Biochemist: The target is a DUF6984 domain-containing protein from the Rhizobium/Agrobacterium group: MSQAWRDLTNSERQLIELLLAKEFPGAHALRSQLETAKVSAIDAEGSLQFRVSGALANVQQRVPTEGYYFDTEGVDYRPAVNVLLHVVEGKLHELEVYKDDGSAIETSLNAVDISRFHLP

The starting antibody Fv, numbered sequentially along each chain, is: VH: EVQLVQSGAEVKKPGESLKISCKGSGYTFTYYRIGWVRQMPGKGLEWMGIINPYSGGKRYSPSFQGQVTISADKSISTAYLQWSSLKASDTAMYYCARRMEDYEYPNVLDYWGQGTLVTVSS VL: QSVLTQPPSVSGAPGQRVTISCTGSSSNTGLDDYVHWYQQLPGTAPKLLIYGNNKRPSGVPDRFSGSKSGTSASLAITGLQSEDEADYYCQSADISRSTWVFGGGTKLTVL

Co-folded model of the target and the binder:
């Protein structure tokens, strides 16, 4: 096969666990799905496709907790890099990583320390 | 039936603005990303960028960053491609296409719009 | 600057078999990502023909098949028909550059 499915890295797991940390309907099912999840990279910037098993979650389209970080240094306005966890048909589907202005991400989510990741 | 219907052909002059549209029907619009592809006269296909109409998250091909704006209005199931100042070199056919949402094959376009011909001449 | 190379043209007679190659030109195009194929009939939009190297969407005849080995992919058309005269494009993701790439296209002529 041209693309390998793998286990989450420790840092990926920690980040996704932060996104799933708050209580909401379906949170427990999603956390359970995460325990045996396989992922495949969609890009070099941290976006992941999920393959999961287990009970379906009662979640519409995404986990309500979103996060962000800044991929460049500076004191002036910088577009944020947003991190969203999508659910399709009750299953973890995709970790979406995108920059506000649609430009290429200079420092990927894989390279940023988790302490610099912001949760509103 | 899944359909992507694009706005009609445009004849413009250099320097003019333009916004073309792509309306999805027959599926839940917000569940699928929409990509844009350029085909210059007699040439091949070029990926321009993609948008998630649910989040508004978008990504441009480096060749097109700063050249066009991709957007969506999920309330009317419509994606847009727009220019603030057209150039003669923007003369081309422009297609929208839907990204297949599949657990194994995420980087493929499964349904395409009919295309919008944009002609830019003085 | 296409990283996916296709022959510019191929030809065959009705009933024959033709193949169209799609070859990566660097280690990035030798990525383990899938190859997809689109058919563009004259004057029409592209249509998904093959995805995931060798999968056919509903409605695509089984005389169209795809394969991939290493950095090279191939589209095969058997029982060639006049209706198959079209341009064919391979496509893949360049994951290291977070972009999508199309091959340059192959014009199939049915003799």
């Amino acid at each position: 096969m041209s693309q390998a499915w793998r286990d989450l890295t420790n840092s990926e797991r920690q980040l996704i666990e932060l996104l799933l940390a708050k209580e909401f309907p379906g949170a427990h099912a999603l956390r359970s799905q995460l325990e045996t999840a396989k992922v495949s990279a969609i890009d070099a910037e941290g976006s992941l496709q999920f393959r999961v098993s287990g009970a379906l979650a009662n979640v519409q389209q995404r986990v309500p907790t979103e996060g962000y970080y800044f991929d460049t240094e500076g004191v002036d306005y910088r577009p944020a890099v947003n991190v969203l966890l999508h659910v399709v048909e009750g299953k973890l589907h995709e970790l979406e990583v995108y920059k506000d202005d649609g430009s290429a991400i200079e420092t990927s989510l894989n390279a940023v320390d988790i302490s610099r990741f912001h949760l509103p | 039936e899944v359909q992507l219907v694009q706005s009609g052909a445009e004849v413009k002059k250099p320097g003019e603005s333009l916004k073309i549209s792509c309306k999805g029907s027959g599926y839940t619009f917000t569940y699928y990303r929409i990509g844009w592809v350029r085909q210059m006269p007699g040439k091949g296909l070029e990926w321009m960028g993609i948008i998630n109409p649910y989040s508004g998250g978008k990504r441009y091909s480096p060749s097109f960053q700063g050249q066009v704006t991709i957007s969506a209005d999920k309330s009317i199931s419509t994606a847009y491609l727009q220019w603030s100042s057209l150039k003669a070199s923007d003369t081309a056919m422009y297609y929208c296409a839907r990204r297949m949402e599949d657990y194994e094959y995420p980087n493929v376009l499964d349904y395409w719009g009919q295309g919008t011909l944009v002609t830019v001449s003085s | 600057q296409s990283v996916l190379t296709q022959p510019p043209s191929v030809s065959g007679a009705p009933g024959q078999r033709v193949t169209i190659s799609c070859t990566g030109s660097s280690s990035n195009t030798g990525l383990d990502d899938y190859v997809h194929w689109y058919q563009q009939l004259p004057g029409t939009a592209p249509k998904l023909l093959i995805y995931g190297n060798n999968k056919r969407p509903s409605g695509v005849p089984d005389r169209f098949s795809g394969s991939k080995s290493g950095t090279s992919a191939s589209l095969a058309i058997t029982g060639l028909q006049s209706e198959d005269e079209a341009d064919y494009y391979c496509q893949s993701a360049d994951i290291s550059r977070s972009t999508w790439v199309f091959g340059g296209g192959t014009k199939l002529t049915v003799l």

Structural biologist: All structures and binding effects here are predictions, so experiments might show otherwise.

Biochemist: Does the antibody bind better with heavy Y105P?

Structural biologist: Yes, it is predicted to, and it becomes the reference, the design we build on and compare against. Heavy Tyr105 in CDR-H3 has no stable contact, and proline only grazes target Gln3 and Gln49. Neighbouring heavy Glu104 now rests against target Trp5, so proline may help by shaping the loop.

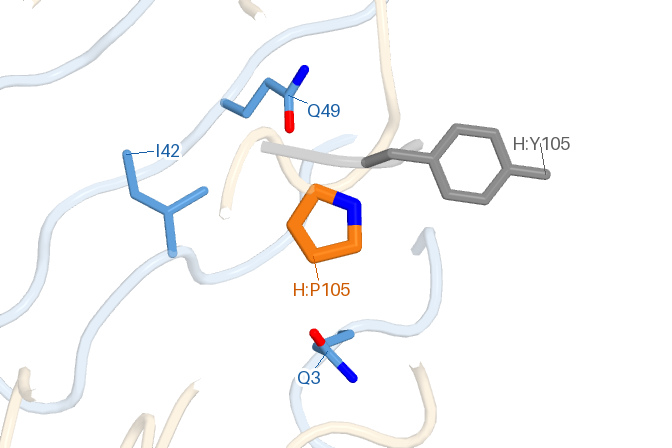
Heavy Y105P near target Gln3, Ile42 and Gln49, with the old side chain gray, the new one orange and target residues blue. Each close-up shows one of several predicted models, with close polar atoms joined by dashes; some don't hold up in repeat predictions, and the text doesn't count them.

Biochemist: Will heavy T30N let it engage more strongly?

Structural biologist: No, less strongly in the prediction. Heavy Thr30 hydrogen-bonds to target Gln61, while asparagine finds no lasting partner. Heavy Tyr31 also leaves target Val88, and a new salt bridge from heavy Glu104 to target Arg51 apparently cannot compensate.

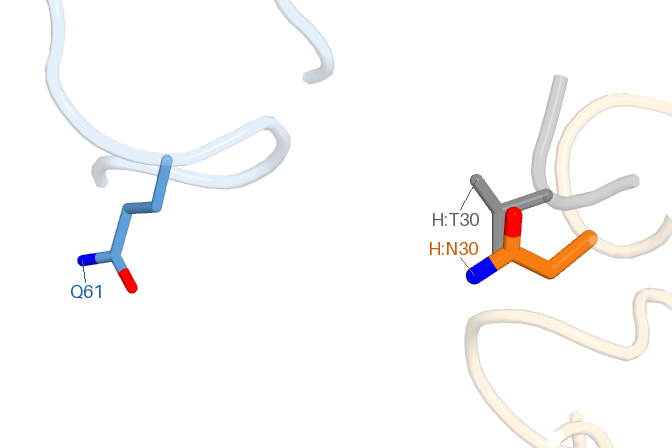
Heavy T30N beside target Gln61.

Biochemist: What happens to affinity with heavy R59K + heavy E101N + light Y34F?

Structural biologist: Predicted affinity rises, and all three carry forward. Heavy Lys59 keeps arginine's salt bridge to target Glu45, adds one to target Asp43 and hydrogen-bonds to the target Val97 backbone. Heavy Asn101 trades a hydrogen bond with target His93 for packing, and removes a negative charge beside target Glu94. Light Phe34 loses tyrosine's contact with target Gln3. Better charge matching is plausible, but no replacement is isolated.

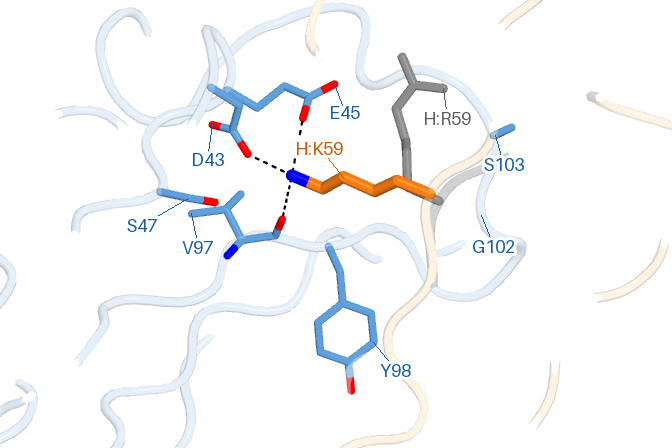
Heavy R59K among target Asp43, Glu45, Val97 and Tyr98.

Biochemist: Is light D33R tolerated without loss of affinity?

Structural biologist: No, computed affinity drops. Light Asp33 hydrogen-bonds to target Ser2, whereas arginine lies against target Ala4. Losing that polar link may be the cost.

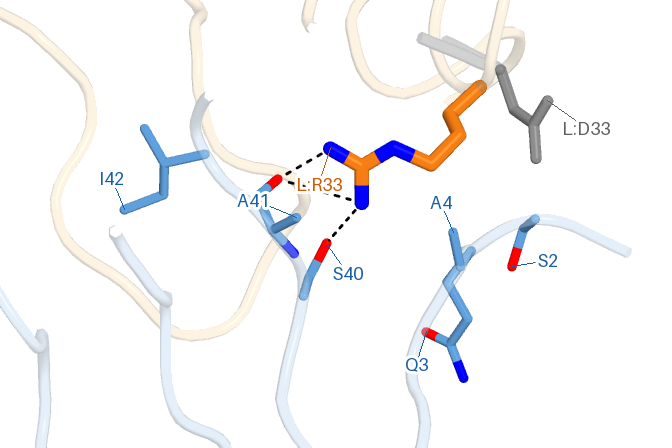
Light D33R near target Ser2, Gln3 and Ala4.

Biochemist: What is your best estimate for heavy S55Y: does it strengthen, weaken or preserve binding?

Structural biologist: It weakens it greatly, by this estimate. Heavy Ser55 in CDR-H2 hydrogen-bonds to target Glu96 and sits against target Tyr98. Tyrosine may be too bulky there, but the variant cannot be placed reliably, so its contacts are unknown.

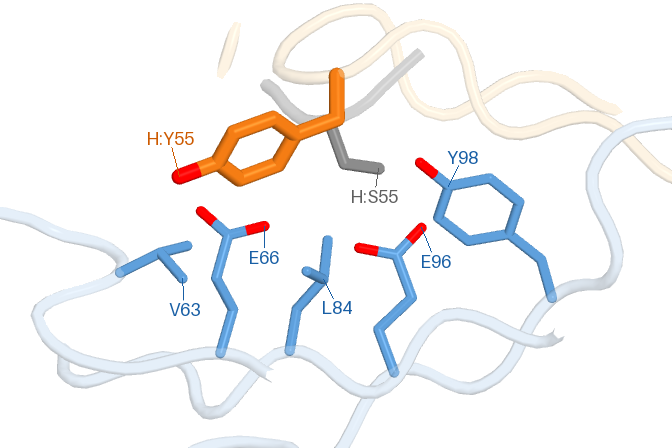
Heavy S55Y with target Leu84, Glu96 and Tyr98.

Biochemist: Is heavy S55G + heavy P106T + light F34R stronger or weaker than the reference?

Structural biologist: Neither, it is predicted about on par, so the reference stays. Heavy Gly55 gives up the bond to target Glu96 but bonds to target Tyr98 through its backbone. Heavy Thr106 hydrogen-bonds to target Gln49, where proline packs, and light Arg34 bonds there too. Heavy Thr30 and Tyr31 lose contacts, so gains and losses may cancel.

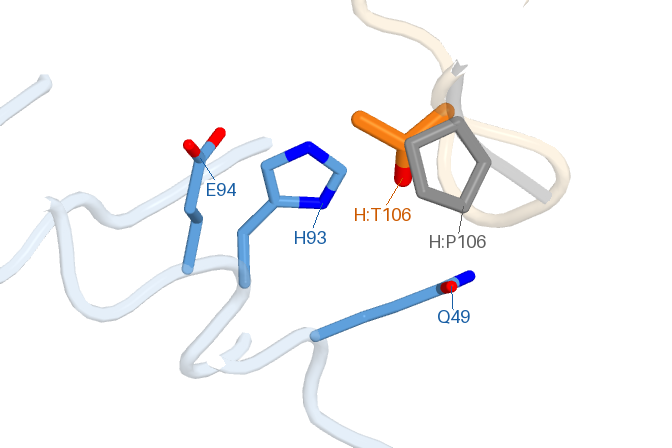
Heavy P106T near target Gln49, His93 and Glu94.

Biochemist: Does it bind better with heavy N101I + heavy L109F + light F34Y?

Structural biologist: Yes, better as modelled, and this becomes the reference. Heavy Ile101 leans on target Gln49 instead of His93, and the restored light Tyr34 meets target Gln3 and Ala4. Heavy residue 109 has no stable target contact either way. Heavy Thr30 and Tyr31 shift from target Gln60 and Gln61 to Arg62 and Glu89. The credit cannot be divided.

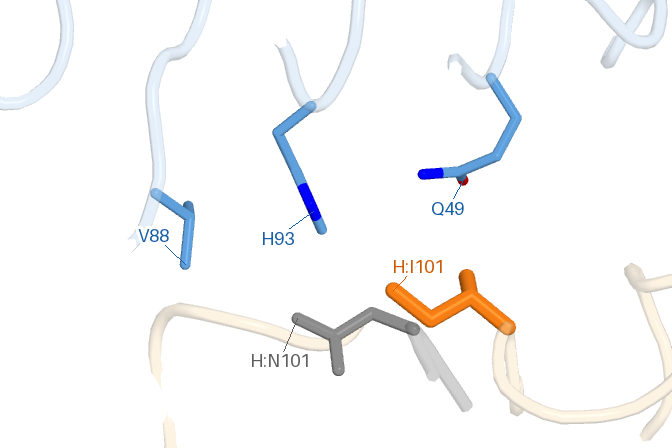
Heavy N101I with target Gln49, Val88 and His93.

Biochemist: Will heavy K59R + heavy R99Q + heavy N107H make it engage more strongly?

Structural biologist: No, weaker binding is expected. Heavy Arg59 keeps the bridge to target Glu45, and heavy His107 engages target Ile42 more closely than asparagine does. However, heavy Gln99 loses arginine's packing against target Ile42 and its hydrogen bond to target Gln49. That is a plausible cause, though this round does not isolate it.

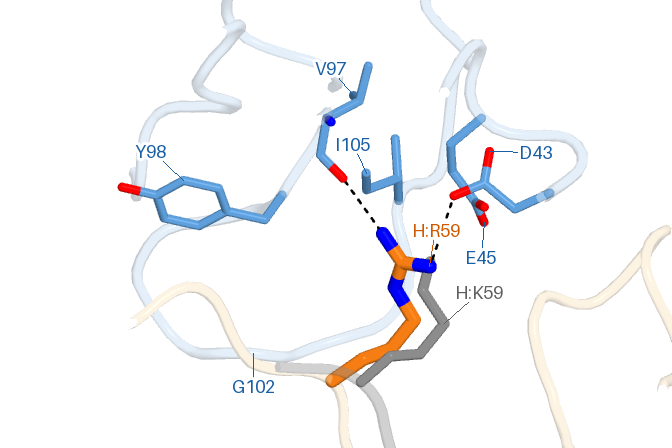
Heavy K59R near target Asp43, Glu45 and Tyr98.

Biochemist: How does affinity respond to heavy G57N + heavy N107S + light D33G?

Structural biologist: Predicted affinity falls sharply. All three original residues make only glancing contact. Heavy Asn57 gains a hydrogen bond to target Glu96, light Gly33 gains a backbone bond to target Met1, and heavy Ser107 has no steady partner. Heavy Tyr31 loses target Glu89, but the contacts do not explain so large a fall.

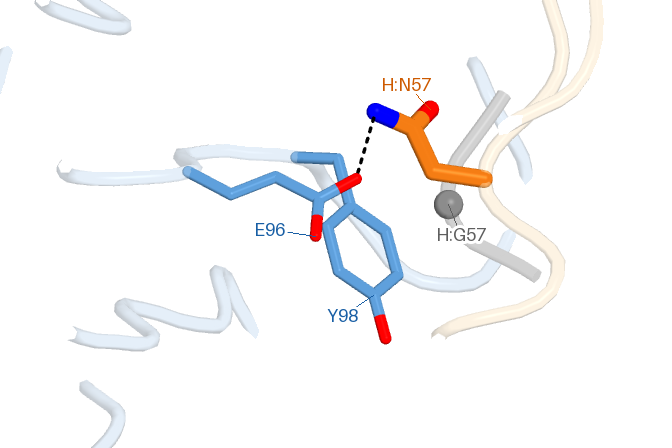
Heavy G57N beside target Glu96 and Tyr98.

Biochemist: Is heavy R33V + heavy S55Y + light S98F tolerated?

Structural biologist: No, much of the predicted affinity is lost, and no reliable binding arrangement emerges. In the reference, heavy Arg33 forms a salt bridge with target Glu94, heavy Ser55 bonds to target Glu96, and light Ser98 bonds to the target Ala44 backbone. Heavy S55Y is damaging alone and might suffice, so the other two cannot be judged.

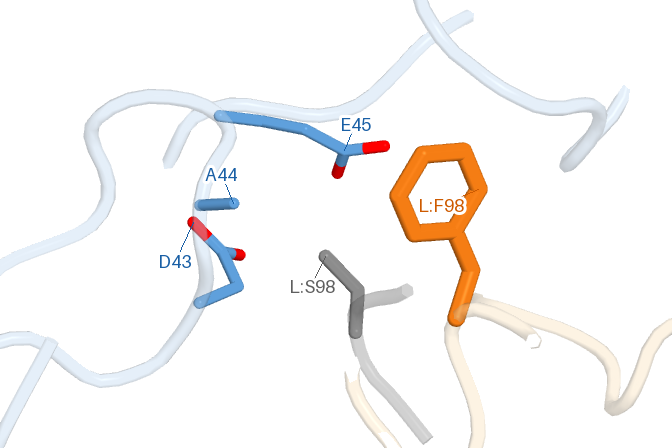
Light S98F, overlaid on the reference pose, near target Asp43, Ala44 and Glu45.

Biochemist: Would you estimate that heavy N52H strengthens, weakens or preserves binding?

Structural biologist: It weakens it, by this estimate. Heavy Asn52 hydrogen-bonds to target Glu96, while histidine rests against target His86 and Glu96 without that bond. Heavy Thr30 and Tyr31 also lose bonds, suggesting that the smaller amide fits better.

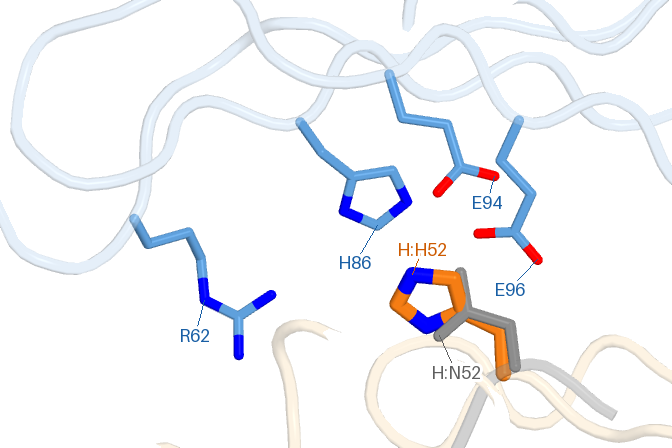
Heavy N52H among target Arg62, His86, Glu94 and Glu96.

Biochemist: Is heavy R33K + heavy K58D + light D33Q a stronger or weaker binder?

Structural biologist: Far weaker, as computed. Heavy Lys33 bridges to target Glu96 as well as Glu94, and light Gln33 bonds to the target Gln3 backbone. Yet the antibody shifts, and heavy Tyr31 loses target Val88 and Glu89. Heavy Asp58, like lysine, only skims the target, but its negative charge may suit this acidic surface poorly. The cause remains uncertain.

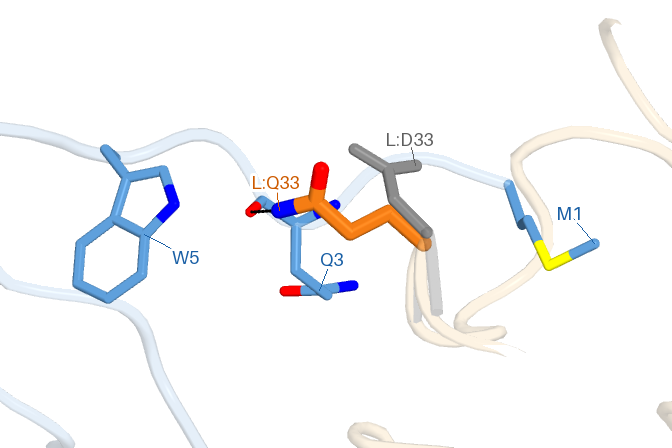
Light D33Q near target Met1, Gln3 and Trp5.

Biochemist: Does heavy K59R + heavy I101Y + heavy P105Y bind better?

Structural biologist: No, far worse in the prediction. Heavy Arg59 lies against target Ser103 and Ala104, without the bridge to Glu45. Heavy Tyr101 moves from target Gln49 to bond with His93, and heavy Tyr105 finds no steady partner. Losing both the bridge and the proline favored earlier may contribute.

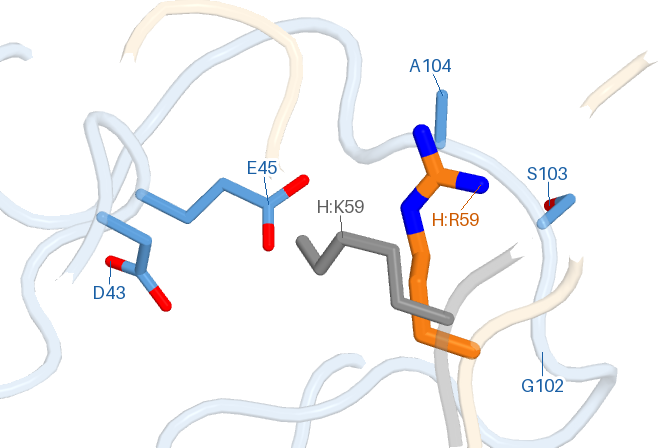
Heavy K59R with target Glu45, Ser103 and Ala104.

Biochemist: Will light S98R let it engage more strongly?

Structural biologist: Yes, more strongly as modelled, and it joins the reference. Serine's hydrogen bond to the target Ala44 backbone gives way to packing against that residue and a salt bridge with target Glu45. A long, positive side chain seems to suit this acidic loop.

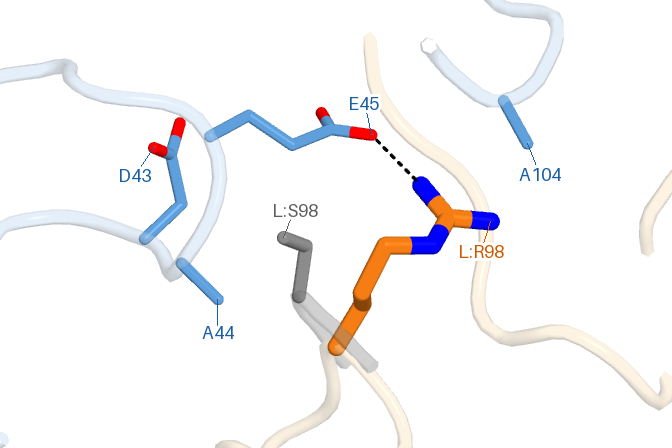
Light S98R beside target Asp43, Ala44 and Glu45.

Biochemist: What happens to affinity with heavy Y103I + light R98S + light W100L?

Structural biologist: Computed affinity falls. Heavy Ile103 gains a backbone bond to target Gln49, where tyrosine only brushes target Trp5 and Arg51. But light Ser98 loses the salt bridge to target Glu45, and light Leu100 loses tryptophan's contact with target Gln3. Undoing the previous round probably contributes.

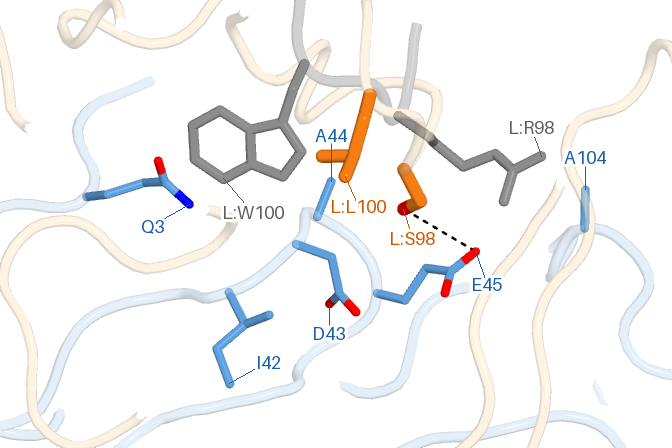
Light R98S + light W100L near target Gln3, Ala44 and Glu45.

Biochemist: Which design is best overall?

Structural biologist: The one carrying heavy R59K + heavy E101I + heavy Y105P + heavy L109F + light S98R. It is predicted to bind far better than the start, with a confidently modelled interface.

Its sequence is: VH: EVQLVQSGAEVKKPGESLKISCKGSGYTFTYYRIGWVRQMPGKGLEWMGIINPYSGGKKYSPSFQGQVTISADKSISTAYLQWSSLKASDTAMYYCARRMIDYEPPNVFDYWGQGTLVTVSS VL: QSVLTQPPSVSGAPGQRVTISCTGSSSNTGLDDYVHWYQQLPGTAPKLLIYGNNKRPSGVPDRFSGSKSGTSASLAITGLQSEDEADYYCQSADISRRTWVFGGGTKLTVL

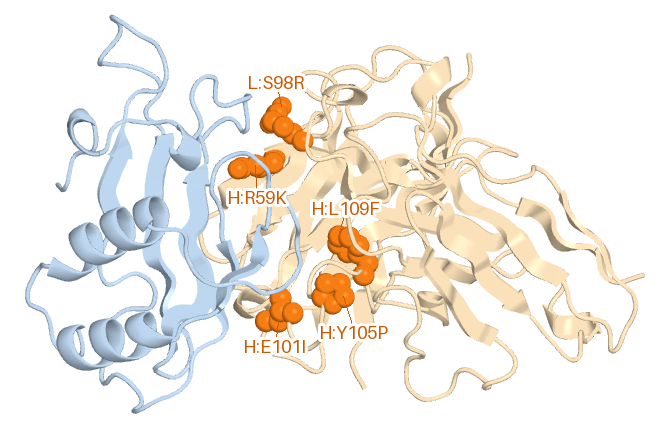
The final complex, with the target pale blue, the antibody pale orange and side chains that differ from the start as orange spheres.

Biochemist: What does this target want from a binder?

Structural biologist: The predictions favor positive side chains facing its acidic patches: heavy Lys59 at target Asp43 and Glu45, light Arg98 at target Glu45, and heavy Arg33 at target Glu94. Target Glu96 suits small hydrogen-bond donors, heavy Asn52 and Ser55. Heavy Thr30 and Tyr31 hold target Arg62, Val88 and Glu89, while heavy Arg99 and Ile101 cover target Ile42 and Gln49, with proline preferred at heavy 105. Light Asp33, Tyr34 and Trp100 meet the target's N-terminus.

The predictions disfavor rings at heavy 52 and 55, asparagine at heavy 30 and arginine at light 33. An acid facing target Glu94 also looks unfavorable, though that evidence comes only from combined replacements.